# Designing a minibinder against a Rhizobium DUF6894 protein

The target is a DUF6894 domain-containing protein from Rhizobium sp. NFR07.

Target sequence: MQIFHFNVIYPNKIIPDLEGSAFSDHADAQREAFRSLCSIVANDVEKGRRIEVRQIDVLAPDGSKLHSVTLAELITAVVPFDDDLFFSEVAEQLTRTGELDA

Starting minibinder sequence: QTFEEAVEKMSLRQLNFELSGFLPVAELASVIIKYLKAAKAAGEDPEKLSKMIEKFEKAKSEHLKAISLIKKAIAKKQN

Backbone model:
Amino acid sequence: MQIFHFNVIYPNKIIPDLEGSAFSDHADAQREAFRSLCSIVANDVEKGRRIEVRQIDVLAPDGSKLHSVTLAELITAVVPFDDDLFFSEVAEQLTRTGELDA
Amino acid sequence: QTFEEAVEKMSLRQLNFELSGFLPVAELASVIIKYLKAAKAAGEDPEKLSKMIEKFEKAKSEHLKAISLIKKAIAKKQN
Repeated sequence: MQIFHFNVIYPNKIIPDLEGSAFSDHADAQREAFRSLCSIVANDVEKGRRIEVRQIDVLAPDGSKLHSVTLAELITAVVPFDDDLFFSEVAEQLTRTGELDA
Repeated sequence: QTFEEAVEKMSLRQLNFELSGFLPVAELASVIIKYLKAAKAAGEDPEKLSKMIEKFEKAKSEHLKAISLIKKAIAKKQN
């Protein structure tokens, strides 16, 4: 078991994970970061909010960055092989009715 | 080898790890589809939204198939 830290990255702030969580290995920690980012995005979409989160950084106990799970990685996981234009259209559609309309 | 063949060879640990990857994607796809259908019902660009919904519906279906195969393999190893 190793302690990993998961910092949530926004354009203008970082939400640090000071306590961390224990996982068997790096792959399990990366999967949790992936699941966590999916949850944040799904919650924003459900509530009609802009998706502002950029990524979750997975940090080793010594503070070194092992991996970053990005928003692009999530969209690609859902709808692979599409181009940047499709990604932009989906992102725009998901944010347009939130803060401005409700 | 096919995804089905690969799943049959995986350990319980590997199967649970794969399941943990497919489940959040299927859930995210479901939420996105619900949102897009609501926008379409409200009269937004129906051709563009129908194309988006179709792509997410297909992706969700594929993830649900993978989840079903993984769960079946898990059940088989627990018997």

All structures and changes in binding described here come from computation, not from measurement.

## 1. Y35L/A39E

On the binder's second helix, Tyr35 lies against the target's Val45, Gln93 and Leu94 and hydrogen-bonds to the Gln93 backbone, while Ala39 only grazes Gln93. What does Y35L/A39E do?

Prediction: Predicted affinity decreases sharply, and the variant cannot be placed reliably on the target. Leucine lacks tyrosine's reach and hydroxyl, and glutamate adds charge nearby; either could be responsible.

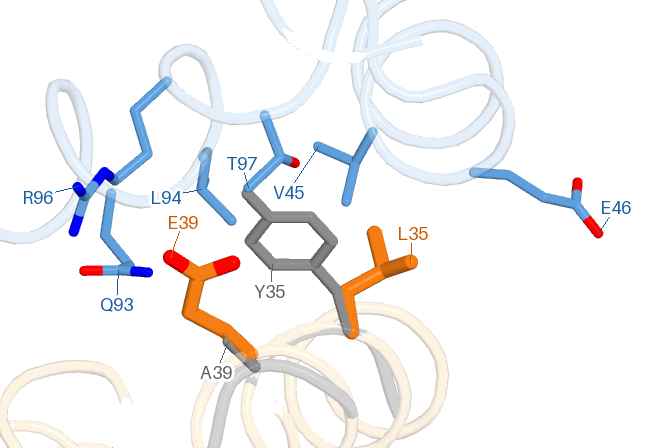
Y35L/A39E on the earlier design's pose near Val45, Gln93 and Leu94, with old side chains gray, new ones orange and target residues blue. These views use one predicted model apiece and draw its polar contacts as dashes; only those that persist from model to model count as bonds in the text.

## 2. K55R

Lys55, on the binder's third helix, touches the target's Phe86 and forms a salt bridge with Asp82. How does K55R compare?

Prediction: The variant ranks about level with the starting design and is not kept. Arg55 rests against Val79 and Phe86 without the salt bridge, so the added packing may offset the lost charge pair.

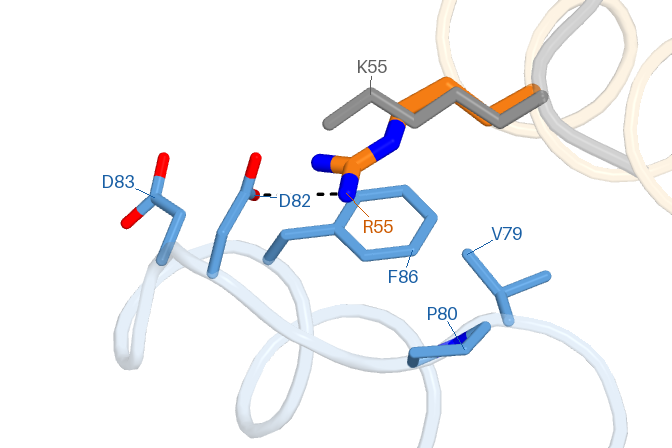
K55R with the target's Val79, Asp82 and Phe86.

## 3. S20G

Ser20, in the binder's second helix, hydrogen-bonds to the target's Arg31. What follows from S20G?

Prediction: The mutation is predicted to impair binding. Gly20 makes no lasting contact, and the binder's Leu28 loses the target's Ala42, although its Lys34 gains a salt bridge with Glu46. The missing hydroxyl and glycine's poor helix propensity are both plausible causes.

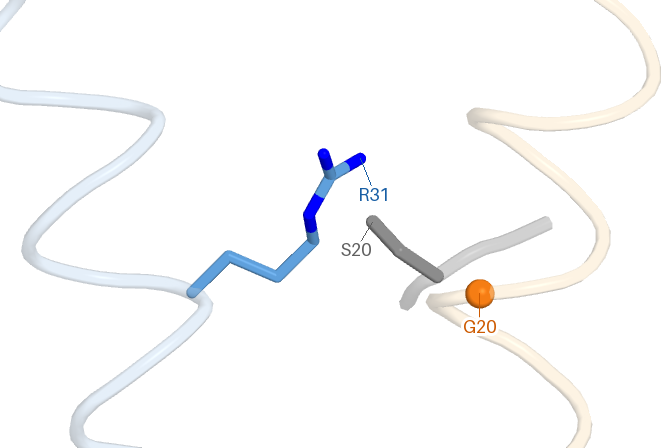
S20G beside the target's Arg31.

## 4. V31K

The binder's Val31, further along that helix, contacts the target's Ala42 and Val45. How does V31K fare?

Prediction: Predicted affinity increases, and this variant becomes the working design. Lys31 keeps the Ala42 contact and reaches the target's Glu46, forming a salt bridge. Lysine probably suits this spot because its hydrocarbon stem can cover nonpolar surface while its tip meets the acid.

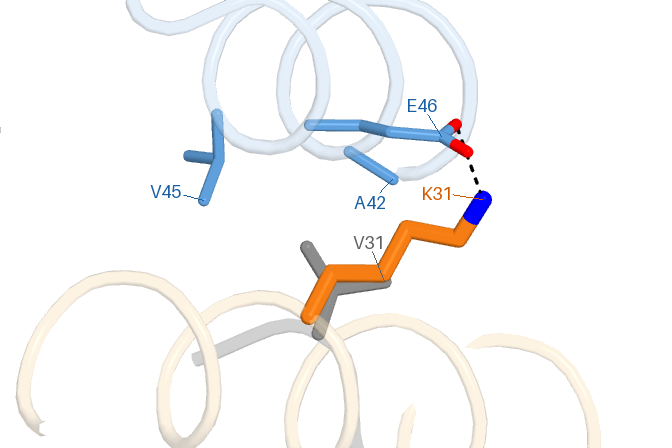
V31K with the target's Ala42, Val45 and Glu46.

## 5. F17M/E44Y

The binder's Phe17, in helix 2, lies against the target's Ala27 and Arg31, with a backbone hydrogen bond to the latter. Glu44, in a binder loop, hydrogen-bonds to the target's Gln93 and pairs with Arg96. What is the effect of F17M/E44Y?

Prediction: The variant ranks far lower than the working design, with no trustworthy binding mode. It gives up both an aromatic ring at 17 and a charge at 44, and their effects cannot be separated.

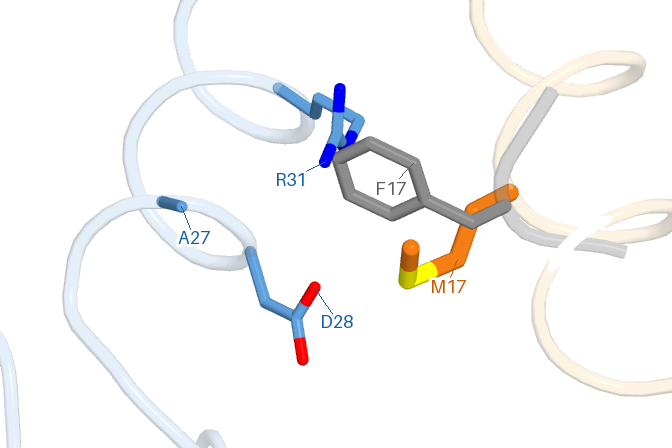
The F17M mutation near the target's Ala27, Asp28 and Arg31.

## 6. R13F/F17Y

The binder's Arg13 forms salt bridges with the target's Asp25 and Asp28, one turn from where Phe17 meets Ala27 and Arg31. What happens with R13F/F17Y?

Prediction: The pair is predicted to impair binding severely, leaving the binder's position uncertain. Phenylalanine cannot pair with the two aspartates, a likely cost, though the new hydroxyl at 17 may also contribute.

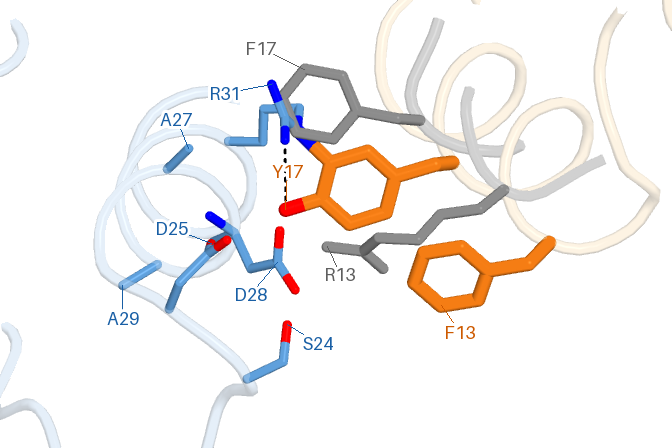
R13F/F17Y among the target's Asp25, Ala27, Asp28 and Arg31.

## 7. E44K

E44K reverses the charge of the binder loop residue that engages the target's Gln93 and Arg96. How does binding respond?

Prediction: This variant is predicted to bind more weakly. Lys44 merely brushes Gln93, and a new contact between the binder's Lys48 and the target's Glu89 does not compensate. Losing glutamate's polar interactions is the likely reason.

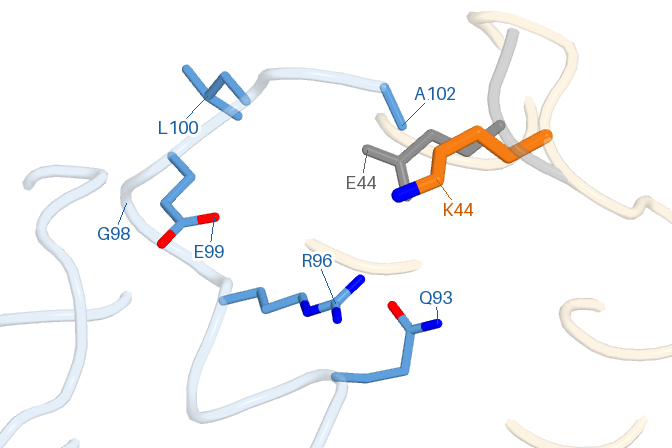
E44K near the target's Gln93 and Arg96.

## 8. L28A

Leu28, midway along the binder's second helix, nestles against the target's Val41, Ala42 and Leu74. What does L28A do?

Prediction: Predicted affinity decreases steeply, and no dependable complex emerges. Alanine is probably too short to fill this hydrophobic patch.

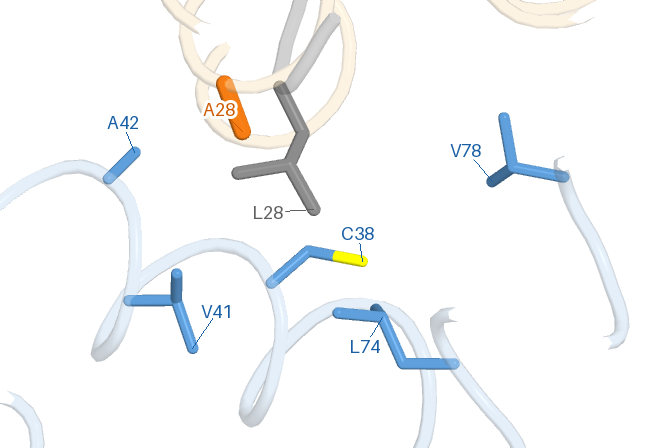
L28A with the target's Val41, Ala42 and Leu74.

## 9. V25M/E47K

The binder's Val25, in helix 2, touches the target's Phe34, Ala77 and Val78, while Glu47, in helix 3, has no persistent target contact. Where does V25M/E47K rank?

Prediction: It ranks higher and becomes the working design. Met25 keeps the same three partners, and Lys47 also stays clear of the target. The binder's Leu28 gains Cys38 and its Lys48 gains Glu89, while Ile32 loses Leu94 and His63 shifts its hydrogen bond from the backbone of Ala77 to that of Val78. Methionine may fit the nonpolar surface better, or lysine may complement the acidic target from a distance; neither mutation is tested alone.

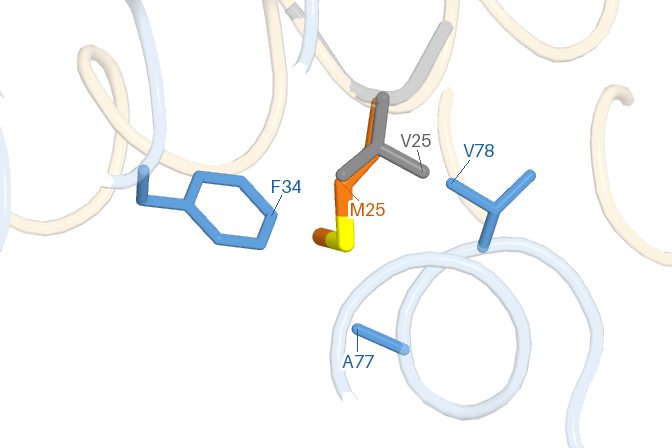
The V25M mutation against the target's Phe34, Ala77 and Val78.

## 10. A59D

Ala59, on the binder's third helix, sits against the target's Val79. What follows from A59D?

Prediction: The variant is predicted to bind far more weakly, and its placement is unreliable. Aspartate brings extra bulk and a charge to what appears to be a close, nonpolar contact.

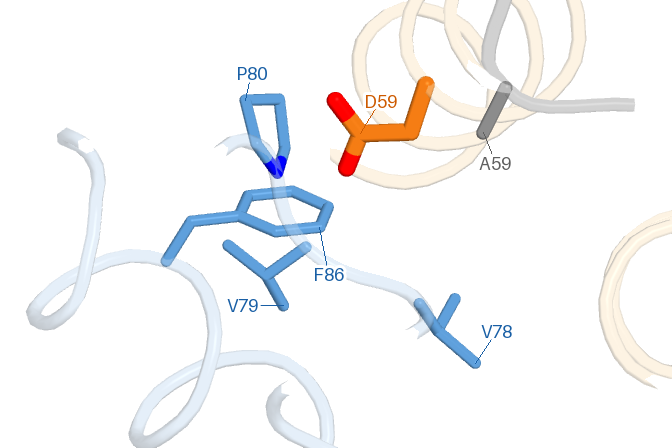
A59D near the target's Val78, Val79 and Pro80.

## 11. E44L

In the current working design, the binder's Glu44 retains its hydrogen bond to the target's Gln93. How does E44L fare?

Prediction: Predicted affinity decreases greatly, with no convincing bound arrangement. Leucine cannot make that side-chain bond. Together with E44K, this suggests the loop needs a hydrogen-bond acceptor here, although the contacts do not fully explain so large a drop.

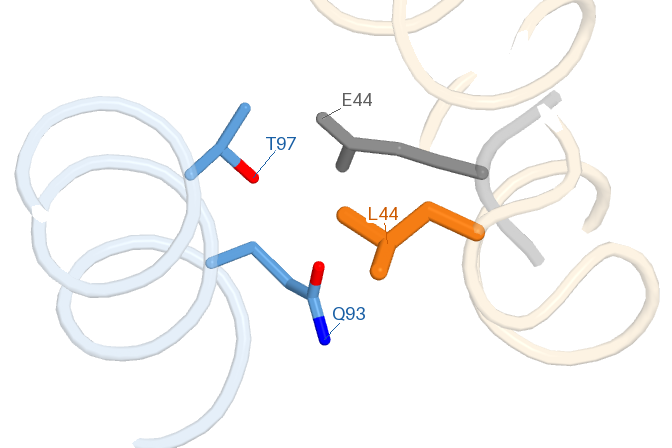
E44L beside the target's Gln93 and Thr97.

## 12. A59L

A59L places a larger nonpolar side chain where the binder's Ala59 meets the target's Val79. What is the result?

Prediction: The mutation is predicted to impair binding heavily, and the complex is left ill-defined. Since charged aspartate and hydrophobic leucine both fare badly, lack of room is the simplest explanation.

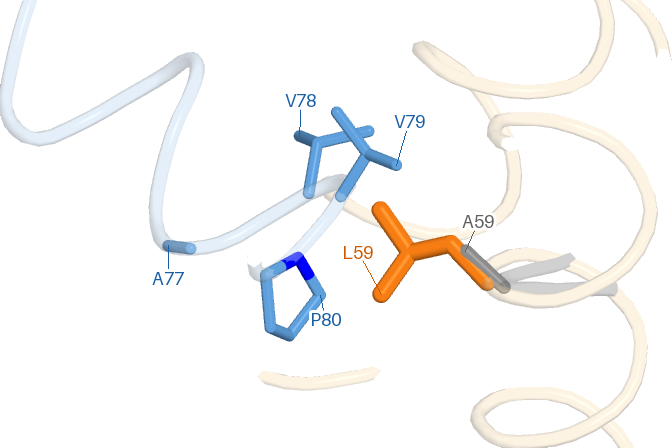
A59L on the earlier design's pose, near the target's Val78 and Val79.

## 13. K31N/Y35V

The binder's Lys31 touches the target's Ala42 and pairs with Glu46. Tyr35 now contacts the target's Val45, Gly48 and Leu94 and bonds to the Gln93 backbone. What does K31N/Y35V do?

Prediction: The variant ranks much lower. Asn31 touches Ala42 and Val45 without a salt bridge, and Val35 meets Val45, Leu94 and Thr97 without the hydrogen bond. The binder's Ile32, Lys34 and Ala39 gain contacts, but its Arg13 loses both salt bridges and Phe17 loses Ala27. The two shorter side chains may let the helix shift, loosening its far end.

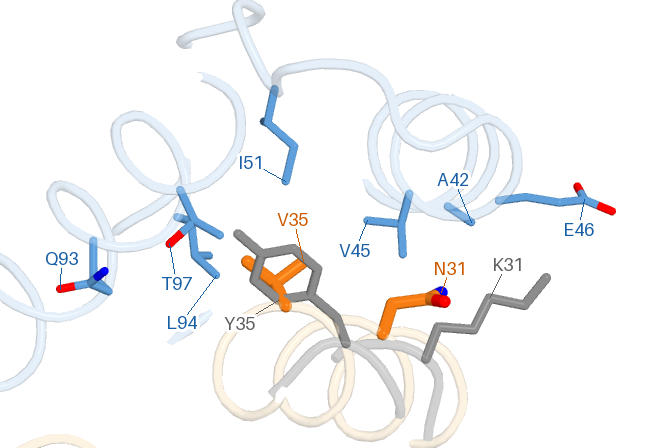
K31N/Y35V with the target's Ala42, Val45, Glu46 and Leu94.

## 14. E18D/L49M

The binder's Glu18, in helix 2, makes only glancing contact with the target's Arg31, and Leu49, in helix 3, leans on the target's Gln93. How does E18D/L49M compare?

Prediction: Predicted affinity decreases markedly, and the binder finds no reliable position. The contacts do not explain so large an effect from two conservative mutations.

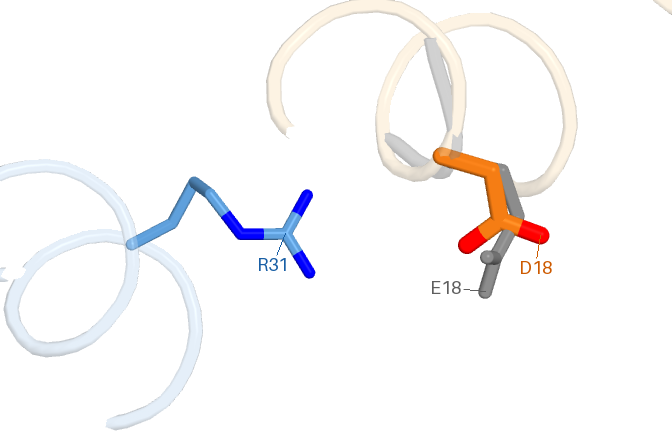
The E18D mutation on the earlier design's pose, beside the target's Arg31.

## 15. R13L/L28E

The binder's Arg13 pairs with the target's Asp25 and Asp28, and its Leu28 now touches Cys38, Val41, Ala42, Leu74 and Val78. What happens with R13L/L28E?

Prediction: This variant is predicted to bind much more weakly, with no credible docking arrangement. It puts a hydrocarbon beside acids and an acid among nonpolar residues, and either mismatch could suffice.

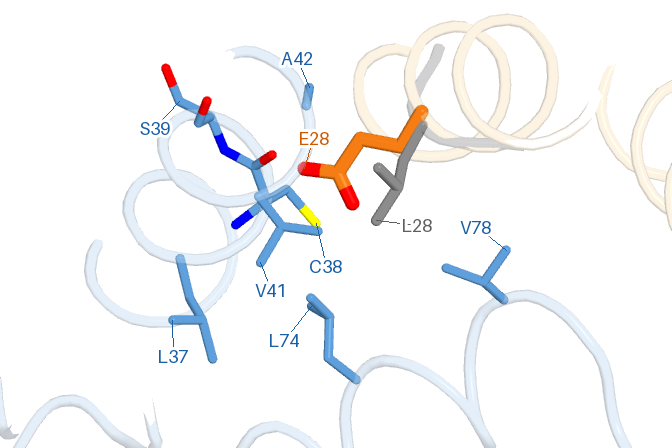
The L28E mutation on the earlier design's pose, among the target's Cys38, Val41, Ala42, Leu74 and Val78.

## 16. K55R

The binder's Lys55 still pairs with the target's Asp82 and touches Phe86. What does K55R do in a working design that now carries V25M/E47K and V31K?

Prediction: This time it is predicted to improve binding, and it is carried forward. Arg55 contacts Phe86, again without the salt bridge. The binder's Ile32 regains the target's Leu94, while Tyr35 loses its bond to the Gln93 backbone. These contacts do not clearly explain the gain, but the contrast with variant 2 suggests that arginine's value depends on the surrounding sequence.

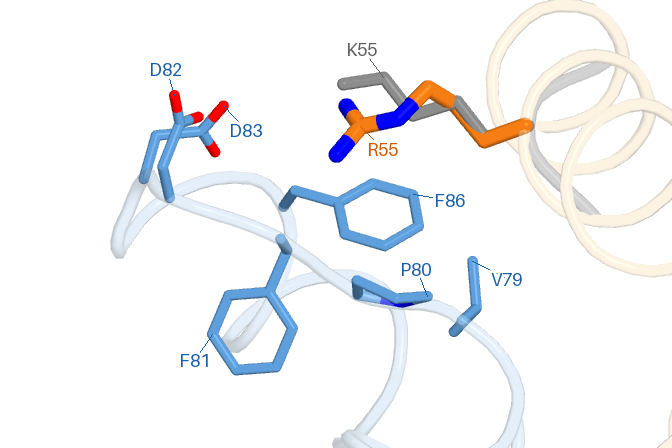
K55R near the target's Asp82 and Phe86.

## 17. S20E/L36I

In the binder's second helix, Ser20 hydrogen-bonds to the target's Arg31, and Leu36 rests against Gln93. Where does S20E/L36I rank?

Prediction: It ranks lower. Glu20 makes no lasting contact despite the nearby arginine, and Ile36 just skims the target's Leu94. The binder's Phe17 loses Ala27 and its Pro24 loses Cys38, while His63 gains a bond to the Ala77 backbone. As with S20G, losing serine's hydrogen bond may matter, but L36I could share the blame.

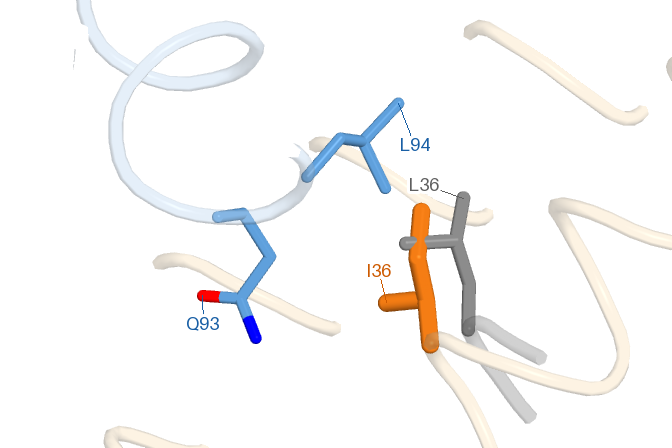
The L36I mutation beside the target's Gln93 and Leu94.

## 18. L28D

The binder's Leu28 is surrounded by the target's Cys38, Val41, Ala42, Leu74 and Val78. What is the effect of L28D?

Prediction: Predicted affinity decreases drastically, and the bound position cannot be trusted. Aspartate is short and costly to bury. Like the alanine and glutamate variants, it points to a need for a sizeable hydrophobic side chain here.

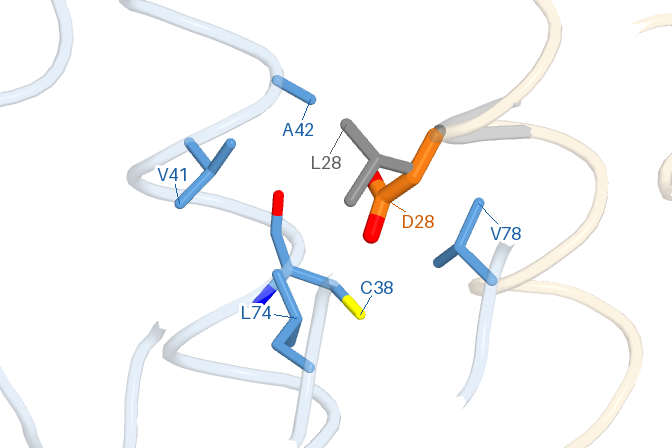
L28D on the earlier design's pose, among the target's Cys38, Val41, Ala42, Leu74 and Val78.

## What the target wants from a binder

The best design is variant 16, which carries V25M/V31K/E47K/K55R. It is predicted to bind far more tightly than the starting design, with a confidently modelled interface.

Final sequence: QTFEEAVEKMSLRQLNFELSGFLPMAELASKIIKYLKAAKAAGEDPKKLSKMIERFEKAKSEHLKAISLIKKAIAKKQN

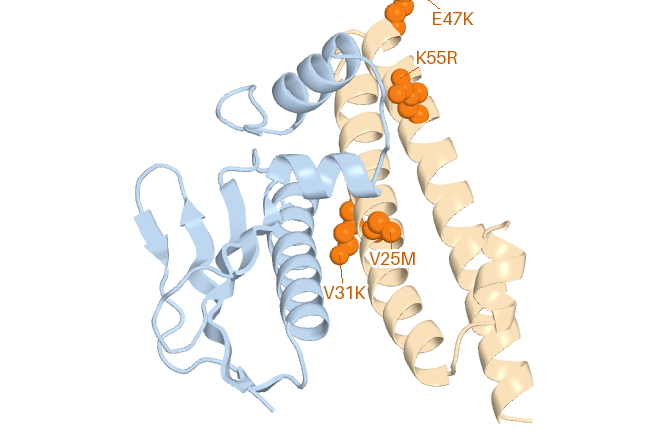
The final complex, with the target pale blue, the binder pale orange and side chains that differ from the start as orange spheres.

The predictions favor a hydrophobic center, with binder Leu28 filling the target's patch around Val41, Ala42 and Leu74, and Met25 covering Phe34, Ala77 and Val78. Binder Pro24, Ile32, Met52 and Phe56 extend this surface, though none is varied here. Position 59 appears to need a side chain as small as alanine against the target's Val79.

Around that center, they favor matched polar partners: binder Lys31 for the target's Glu46, Ser20 for Arg31 and Glu44 for Gln93. Binder Arg55 beside the target's Phe86 helps only in the later sequence. Binder Arg13, facing the target's Asp25 and Asp28, and the aromatic Phe17 and Tyr35 also seem worth keeping, although they are changed only in double mutations.

The predictions argue against shrinking or charging binder position 28, enlarging position 59, and giving up the hydrogen bonds at 20 and 44.